Q: The target is a large polyvalent protein associated domain-containing protein from Pseudomonadota: MSSIGIIFRENRQLKELPEDWIPTPLGTRQKVCEIVGDIMRTVPSGRLALTVTVEGEDESLDPRTISVSGVWGDAEMMVIRALCLAFDGRFYDAETAEFIEL

The starting antibody Fv, numbered sequentially along each chain, is: VH: EVQLLESGGGLVQPGGSLRLSCAASGFTRGINMESWVRQAPGKGLEWVSSIINGLGVTYYADSVKGRFTISRDNSKNTLYLQMNSLRAEDTAVYYCARKPNSSTNSLFSLTVWGQGTTVTVSS VL: QAVLTQPASLSASPGASASLTCTLRSGINVGDYSIYWYQQKPGSPPQYLLRYYSDSNKQQGSGVPSRFSGSKDASANAGILLISGLQSEDEADYYCMIAHNTNLVFGGGTKLTVL

The predicted pose of the binder on its target:
Amino acid sequence: MSSIGIIFRENRQLKELPEDWIPTPLGTRQKVCEIVGDIMRTVPSGRLALTVTVEGEDESLDPRTISVSGVWGDAEMMVIRALCLAFDGRFYDAETAEFIEL
Amino acid sequence: EVQLLESGGGLVQPGGSLRLSCAASGFTRGINMESWVRQAPGKGLEWVSSIINGLGVTYYADSVKGRFTISRDNSKNTLYLQMNSLRAEDTAVYYCARKPNSSTNSLFSLTVWGQGTTVTVSS
Amino acid sequence: QAVLTQPASLSASPGASASLTCTLRSGINVGDYSIYWYQQKPGSPPQYLLRYYSDSNKQQGSGVPSRFSGSKDASANAGILLISGLQSEDEADYYCMIAHNTNLVFGGGTKLTVL
Repeated sequence: MSSIGIIFRENRQLKELPEDWIPTPLGTRQKVCEIVGDIMRTVPSGRLALTVTVEGEDESLDPRTISVSGVWGDAEMMVIRALCLAFDGRFYDAETAEFIEL
Repeated sequence: EVQLLESGGGLVQPGGSLRLSCAASGFTRGINMESWVRQAPGKGLEWVSSIINGLGVTYYADSVKGRFTISRDNSKNTLYLQMNSLRAEDTAVYYCARKPNSSTNSLFSLTVWGQGTTVTVSS
Repeated sequence: QAVLTQPASLSASPGASASLTCTLRSGINVGDYSIYWYQQKPGSPPQYLLRYYSDSNKQQGSGVPSRFSGSKDASANAGILLISGLQSEDEADYYCMIAHNTNLVFGGGTKLTVL
């Protein structure tokens, strides 16, 4: 399965989200980048069909989302699960327009 | 029923700037993806940029990175494309497209299209 | 080195079937992607037809006739749009698309002529 996926904090169903909703911050940018970097270092270099980005155009603001793109098989899903656990986040798959249970 | 209306196209010199708008009728809830897709005269479709509404995640084609900026004003339900450093090869009809959020379709299922706005980059 | 390649044109007779191909470049596998299909008539914006990932994971666009269907040919690394029972109104340009990395990528399009 190939697509774009987003990790963010939200415990409500997507239908319950208000207009102009945005997710809550994941933490300071320094801490979020540190945690993502630590998780990505546990994976053999060049073996992962996944790109992970800490989002936010205004780098002075705390990031609210982590985006992933690529093809996710078993190894990629383990990384996505680790990211979700680290940030108490859920994985939204743009292809299915749903959260994926991990 | 969502309808999309593009505006802001025109004639511009190379190196110039334009800002395109796409006004949507009807509000969407939750997560949606809105896109700009262009078509040069007599040519095929070329994706330009997308934003995932609600999450603020943006994507750009390599040909426009660093020159174009996609953004959204949720209070006006309007999508924008700021185009800077325009080149002759940016000449095209620019469409906005989206998926309704109440559908079971993928976010990439661009089911609603505007009529397009024409950008001409010529000296 | 286009990501998606489509033949420039295809002709078929009314009542026949047309099989439009969308070939992925080497290094990416059609089995990993949903293939999105769009129809465009002259002077009009594109219209969404359908998406195909697998027989259990596909979606027909609203109001799109069932004679339009998607499939894949794994040995050719290609998505396929099948149009059966061709009608004159099916004469149009057809584009495939995939979401590849952070890009939405269109094929070059196929002009279908119904003779």

A: Every structure and binding outcome here is a prediction from a modeled interface, not a measurement.

Q: Is heavy Arg29Pro + Phe108His expected to keep, gain or lose binding?

A: It is likely to keep it, so the starting design stays. In CDR-H3, heavy His108 trades phenylalanine's packing against target Ser3, Ile4, Ala94 and Glu95 for a hydrogen bond to that glutamate, which may compensate. Heavy position 29 only grazes the target either way.

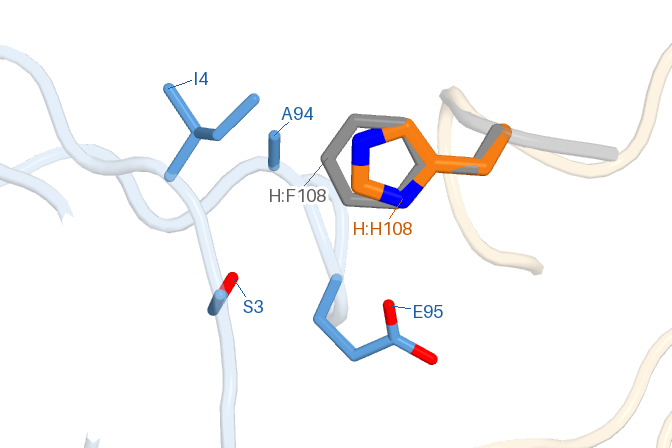
Heavy Phe108His, old side chain gray and new orange, with target Ser3, Ile4, Ala94 and Glu95 in blue. Only one of the repeated predictions is pictured each time, with dashes for its possible hydrogen bonds; the text counts only contacts that most of the models share.

Q: Does heavy Asn105Lys + light Ser34Pro retain, exceed or fall short of the starting design's binding?

A: It is predicted to exceed it, and both mutations carry forward. In CDR-L1, light Pro34 rests against target Glu95 instead of hydrogen-bonding to it. Heavy position 105 still just brushes target Ala97. Proline may steady its loop, but neither mutation is tested alone.

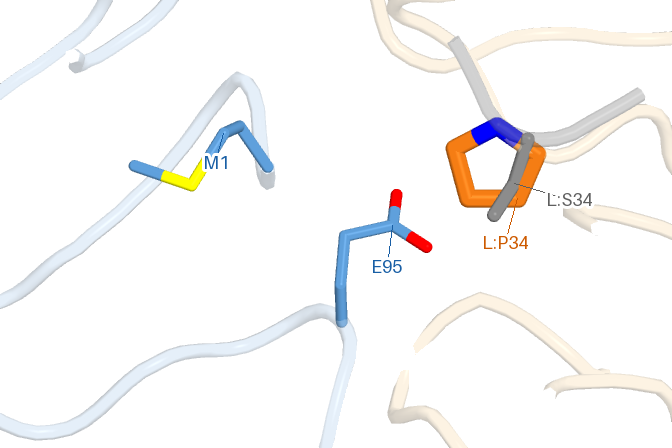
Light Ser34Pro with target Met1 and Glu95.

Q: Does heavy Ser106Tyr + light Arg51Asn impair binding?

A: Yes, predicted binding is impaired. Light Arg51, a framework residue, forms a salt bridge with target Glu95 that neutral asparagine cannot make. Heavy Tyr106 also loses serine's packing and hydrogen bond to that glutamate's backbone, so either mutation could be responsible.

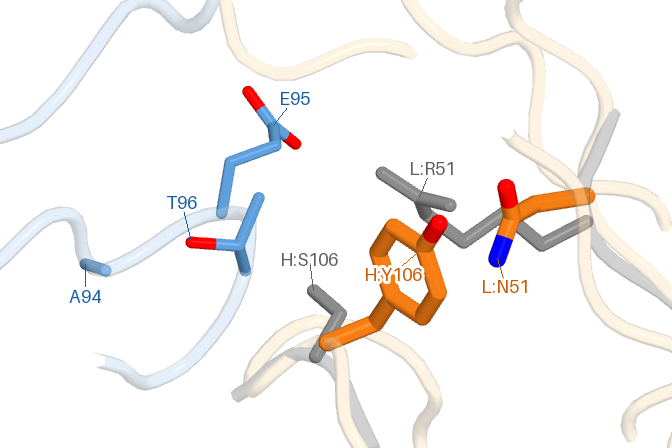
Heavy Ser106Tyr + light Arg51Asn with target Ala94, Glu95 and Thr96.

Q: What is expected of heavy Arg29Pro + light Ala99Val + light Asn101Gly + light Thr102Asp?

A: It likely gains binding and becomes the best design so far. In CDR-L3, light Val99 adds packing against target Ser3 and Ile4, while its backbone hydrogen bond shifts from target Ser3 to Ser2. Light Asp102 also meets target Ile4, light Gly101 skims the surface, and heavy Pro29 settles against target Glu19. Better coverage of the hydrophobic isoleucine plausibly contributes.

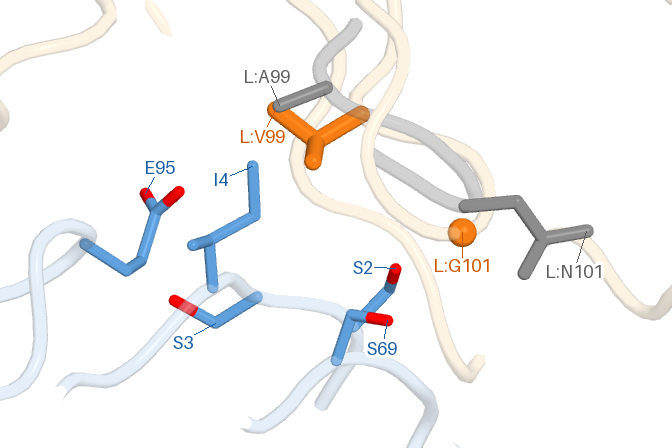
Light Ala99Val + Asn101Gly with target Ser2, Ser3, Ile4 and Ser69.

Q: How does heavy Gly54Lys + Asn101Pro compare with the best design so far?

A: It exceeds it in predicted binding, and both mutations are kept. Where glycine hardly made contact, heavy Lys54 in CDR-H2 lies against target Trp21 and hydrogen-bonds to the backbone of target Glu19. A long hydrocarbon stem with a polar tip suits that pairing. Heavy position 101 has no lasting contact before or after, though proline could help by shaping CDR-H3.

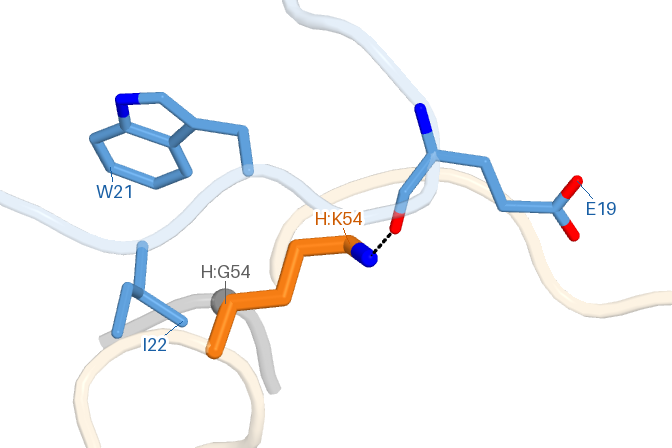
Heavy Gly54Lys with target Glu19, Trp21 and Ile22.

Q: Does heavy Lys54Ser + Leu55Ile weaken binding?

A: Yes, modeled binding weakens. Heavy Ser54 still meets target Trp21 but loses the bond to target Glu19. Heavy Ile55 keeps target Ile6, Phe8 and Trp21 but lets go of Pro23. Reach and branching may both matter here.

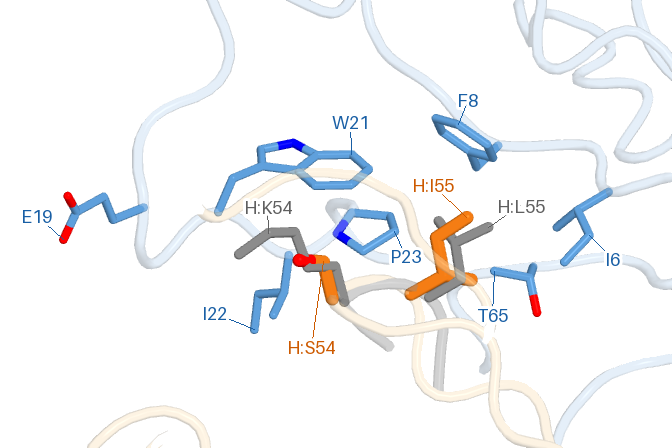
Heavy Lys54Ser + Leu55Ile with target Ile6, Phe8, Glu19, Trp21 and Pro23.

Q: Should heavy Ile31Met + heavy Val57Leu + heavy Leu107Phe + light Arg51Trp keep, gain or lose binding?

A: It is likely to lose a great deal. The heavy-chain replacements keep their partners, and heavy Met31 adds target Leu14. However, light Trp51 gives up the salt bridge to target Glu95, and light Val99 slips off target Ser3. The missing charge is a suspect, though the contacts do not fully explain so large a drop.

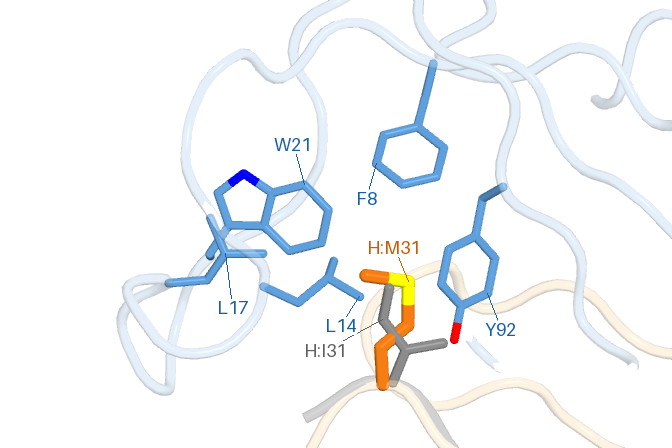
Heavy Ile31Met with target Leu14, Trp21 and Tyr92.

Q: Does heavy Leu107Thr + light Pro34Leu match, exceed or fall short of the best design so far?

A: Its computed binding falls short. Heavy Thr107 adds hydrogen bonds to the target backbone but loses leucine's packing against target Tyr92 and Ala94. Light Leu34 keeps proline's partners, while the light Arg51 salt bridge disappears. The extra hydrogen bonds apparently cannot cover these losses.

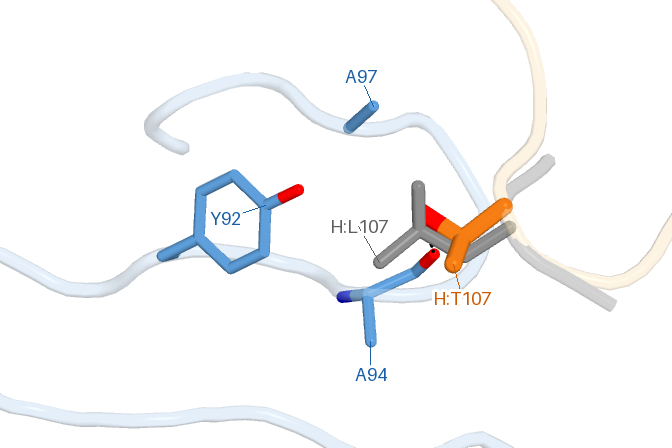
Heavy Leu107Thr with target Tyr92, Ala94 and Ala97.

Q: Does heavy Leu55Lys + heavy Thr58Lys + heavy Phe108Leu + light Tyr36Thr impair binding?

A: Yes, severely, in the prediction. Heavy Lys55 leaves the patch of target Ile6, Phe8, Trp21 and Pro23, which is probably too hydrophobic for a charge. Heavy Leu108 no longer reaches target Ile4. Hydrogen bonds from heavy Thr58 to target Glu57 and from light Tyr36 to target Glu95 also vanish.

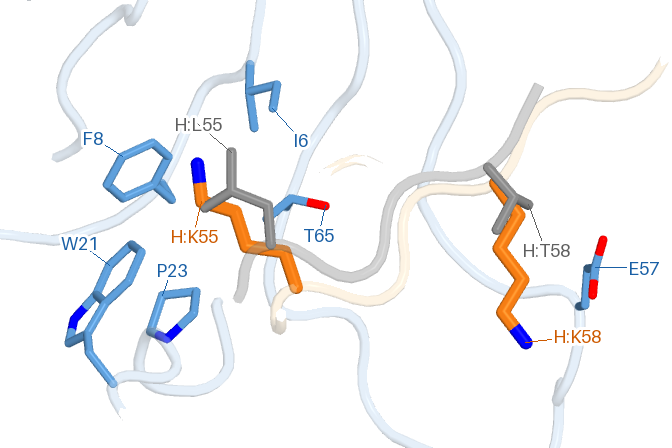
Heavy Leu55Lys + Thr58Lys with target Ile6, Phe8, Trp21, Pro23 and Glu57.

Q: What is the expectation for heavy Lys105Asn + light Val99Ala?

A: It is likely to lose binding. Both mutations restore starting residues. Light Ala99 lacks valine's packing against target Ser3 and Ile4, and light Asp32 and Tyr33 lose their hold on target Ser2. Heavy position 105 is peripheral either way, which points toward the valine without isolating it.

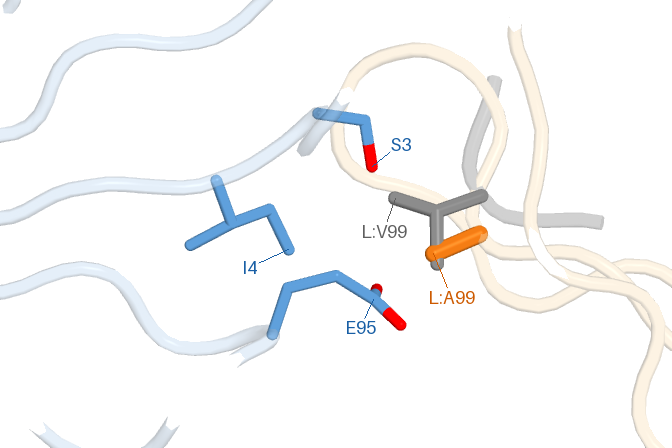
Light Val99Ala with target Ser3, Ile4 and Glu95.

Q: Where does heavy Lys105His + heavy Leu107Ile + heavy Phe108Tyr + light Tyr33His stand against the best design so far?

A: Its predicted binding falls far short. Heavy Ile107 loses target Tyr92, while heavy Ile31 loses target Trp21 and heavy Lys54 and Tyr59 lose hydrogen bonds. These losses seem to outweigh a new bond from heavy Tyr108 to the backbone of target Ile4. Heavy His105 stays peripheral, and light His33 still meets target Ser2.

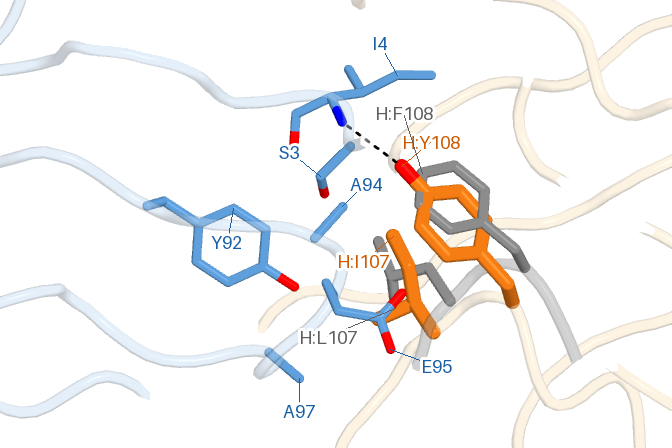
Heavy Leu107Ile + Phe108Tyr with target Ile4, Tyr92, Ala94 and Glu95.

Q: Does heavy Val57Ser + Thr58Arg + Tyr59Thr + Lys105Gln hurt binding?

A: No, modeled binding is left intact, though the mutant is not adopted. Heavy Ser57 loosens from target Ile6 and Glu55, heavy Thr59 loses target Ile4 and Ser67, and heavy Gln105 remains marginal. Heavy Arg58 exchanges a hydrogen bond to target Glu57 for a salt bridge with target Glu59, perhaps compensating along this acidic loop.

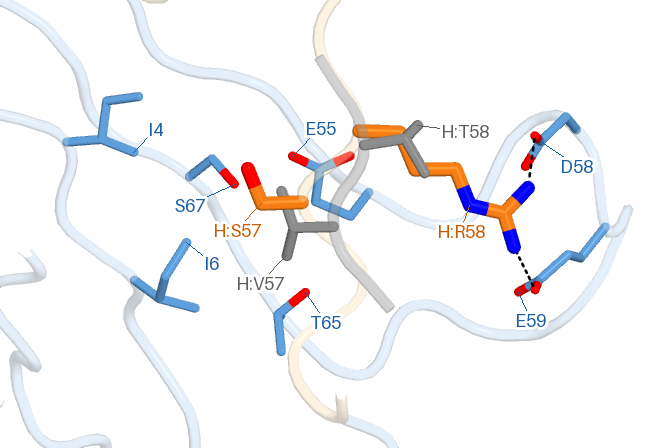
Heavy Val57Ser + Thr58Arg with target Ile6, Glu55 and Glu59.

Q: Is heavy Phe27Tyr + Ile52Met expected to keep, gain or lose binding?

A: It likely keeps it, and neither mutation carries forward. Heavy Tyr27 loses contact with target Glu19, while the longer heavy Met52 reaches target Ile4 as well as Ile6. The effects may cancel.

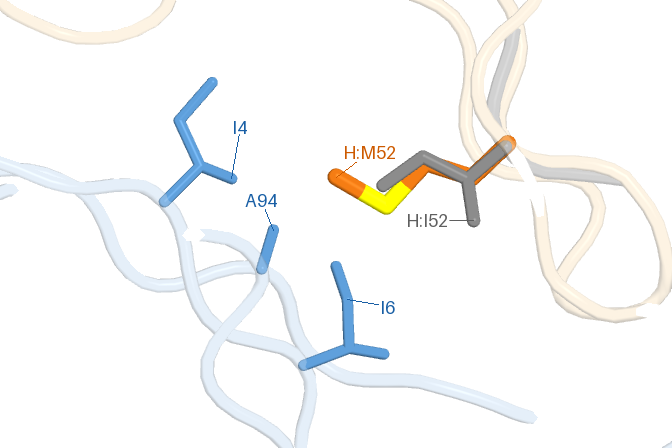
Heavy Ile52Met with target Ile4, Ile6 and Ala94.

Q: How does heavy Ile31Trp + heavy Lys54Trp + heavy Thr58His + light Tyr53Leu compare with the best design so far?

A: It is predicted to fall short. Heavy Trp31 adds target Phe8 and Leu14, heavy His58 adds packing against target Glu57, and light Leu53 keeps target Met1. But heavy Trp54 loses the bond to target Glu19, and heavy Val57 and light Val99 shed some packing. The bulky rings may disturb the wider fit.

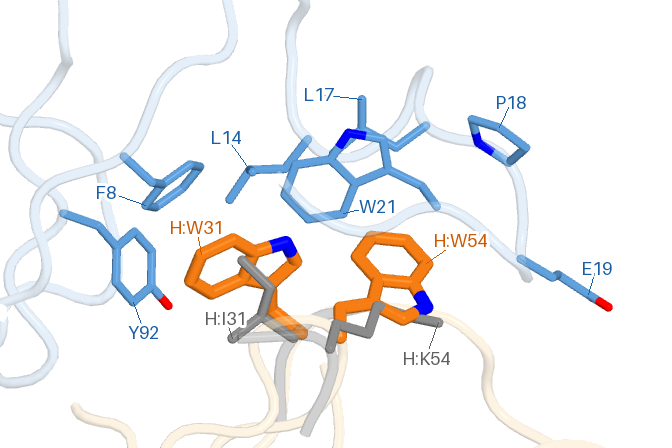
Heavy Ile31Trp + Lys54Trp with target Phe8, Leu14, Glu19 and Trp21.

Q: Does heavy Lys99Arg + light Asn57Asp impair binding?

A: No, computed binding is about the same, and the best design so far stays. Both conservative mutations lie at the fringe: heavy Arg99 comes just within reach of target Ala97, and light position 57 grazes target Met1 as before.

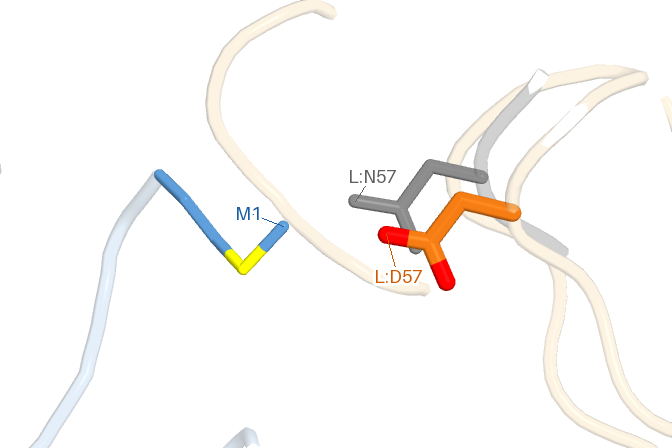
Light Asn57Asp with target Met1.

Q: Which design is best overall?

A: The one carrying heavy Arg29Pro + Gly54Lys + Asn101Pro + Asn105Lys and light Ser34Pro + Ala99Val + Asn101Gly + Thr102Asp. It is predicted to bind far better than the start, with a confidently modeled interface.

Its sequence is: VH: EVQLLESGGGLVQPGGSLRLSCAASGFTPGINMESWVRQAPGKGLEWVSSIINKLGVTYYADSVKGRFTISRDNSKNTLYLQMNSLRAEDTAVYYCARKPPSSTKSLFSLTVWGQGTTVTVSS VL: QAVLTQPASLSASPGASASLTCTLRSGINVGDYPIYWYQQKPGSPPQYLLRYYSDSNKQQGSGVPSRFSGSKDASANAGILLISGLQSEDEADYYCMIVHGDNLVFGGGTKLTVL

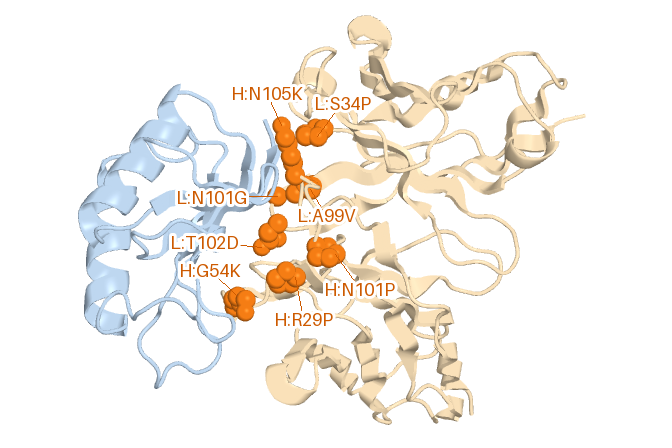
The final complex, target pale blue and binder pale orange, with side chains that differ from the start as orange spheres.

Q: What does this target want from a binder?

A: The predictions favor well-fitted hydrophobic side chains: heavy Leu55 on target Ile6, Phe8, Trp21 and Pro23, heavy Ile31 and Leu107 on target Tyr92, and heavy Phe108 and light Val99 on target Ile4. Around target Glu95 they favor light Arg51's charge, light Tyr36's hydrogen bond and light Pro34's packing. At heavy position 54, they favor a long hydrogen-bond donor reaching the backbone of target Glu19.

Heavy positions 27, 52 and 57 to 59 appear more tolerant. Since the mutations come in groups, individual roles remain inferences, but the predictions argue against removing light Arg51, putting a charge at heavy position 55, replacing heavy Leu107, or adding bulk merely to make more contact.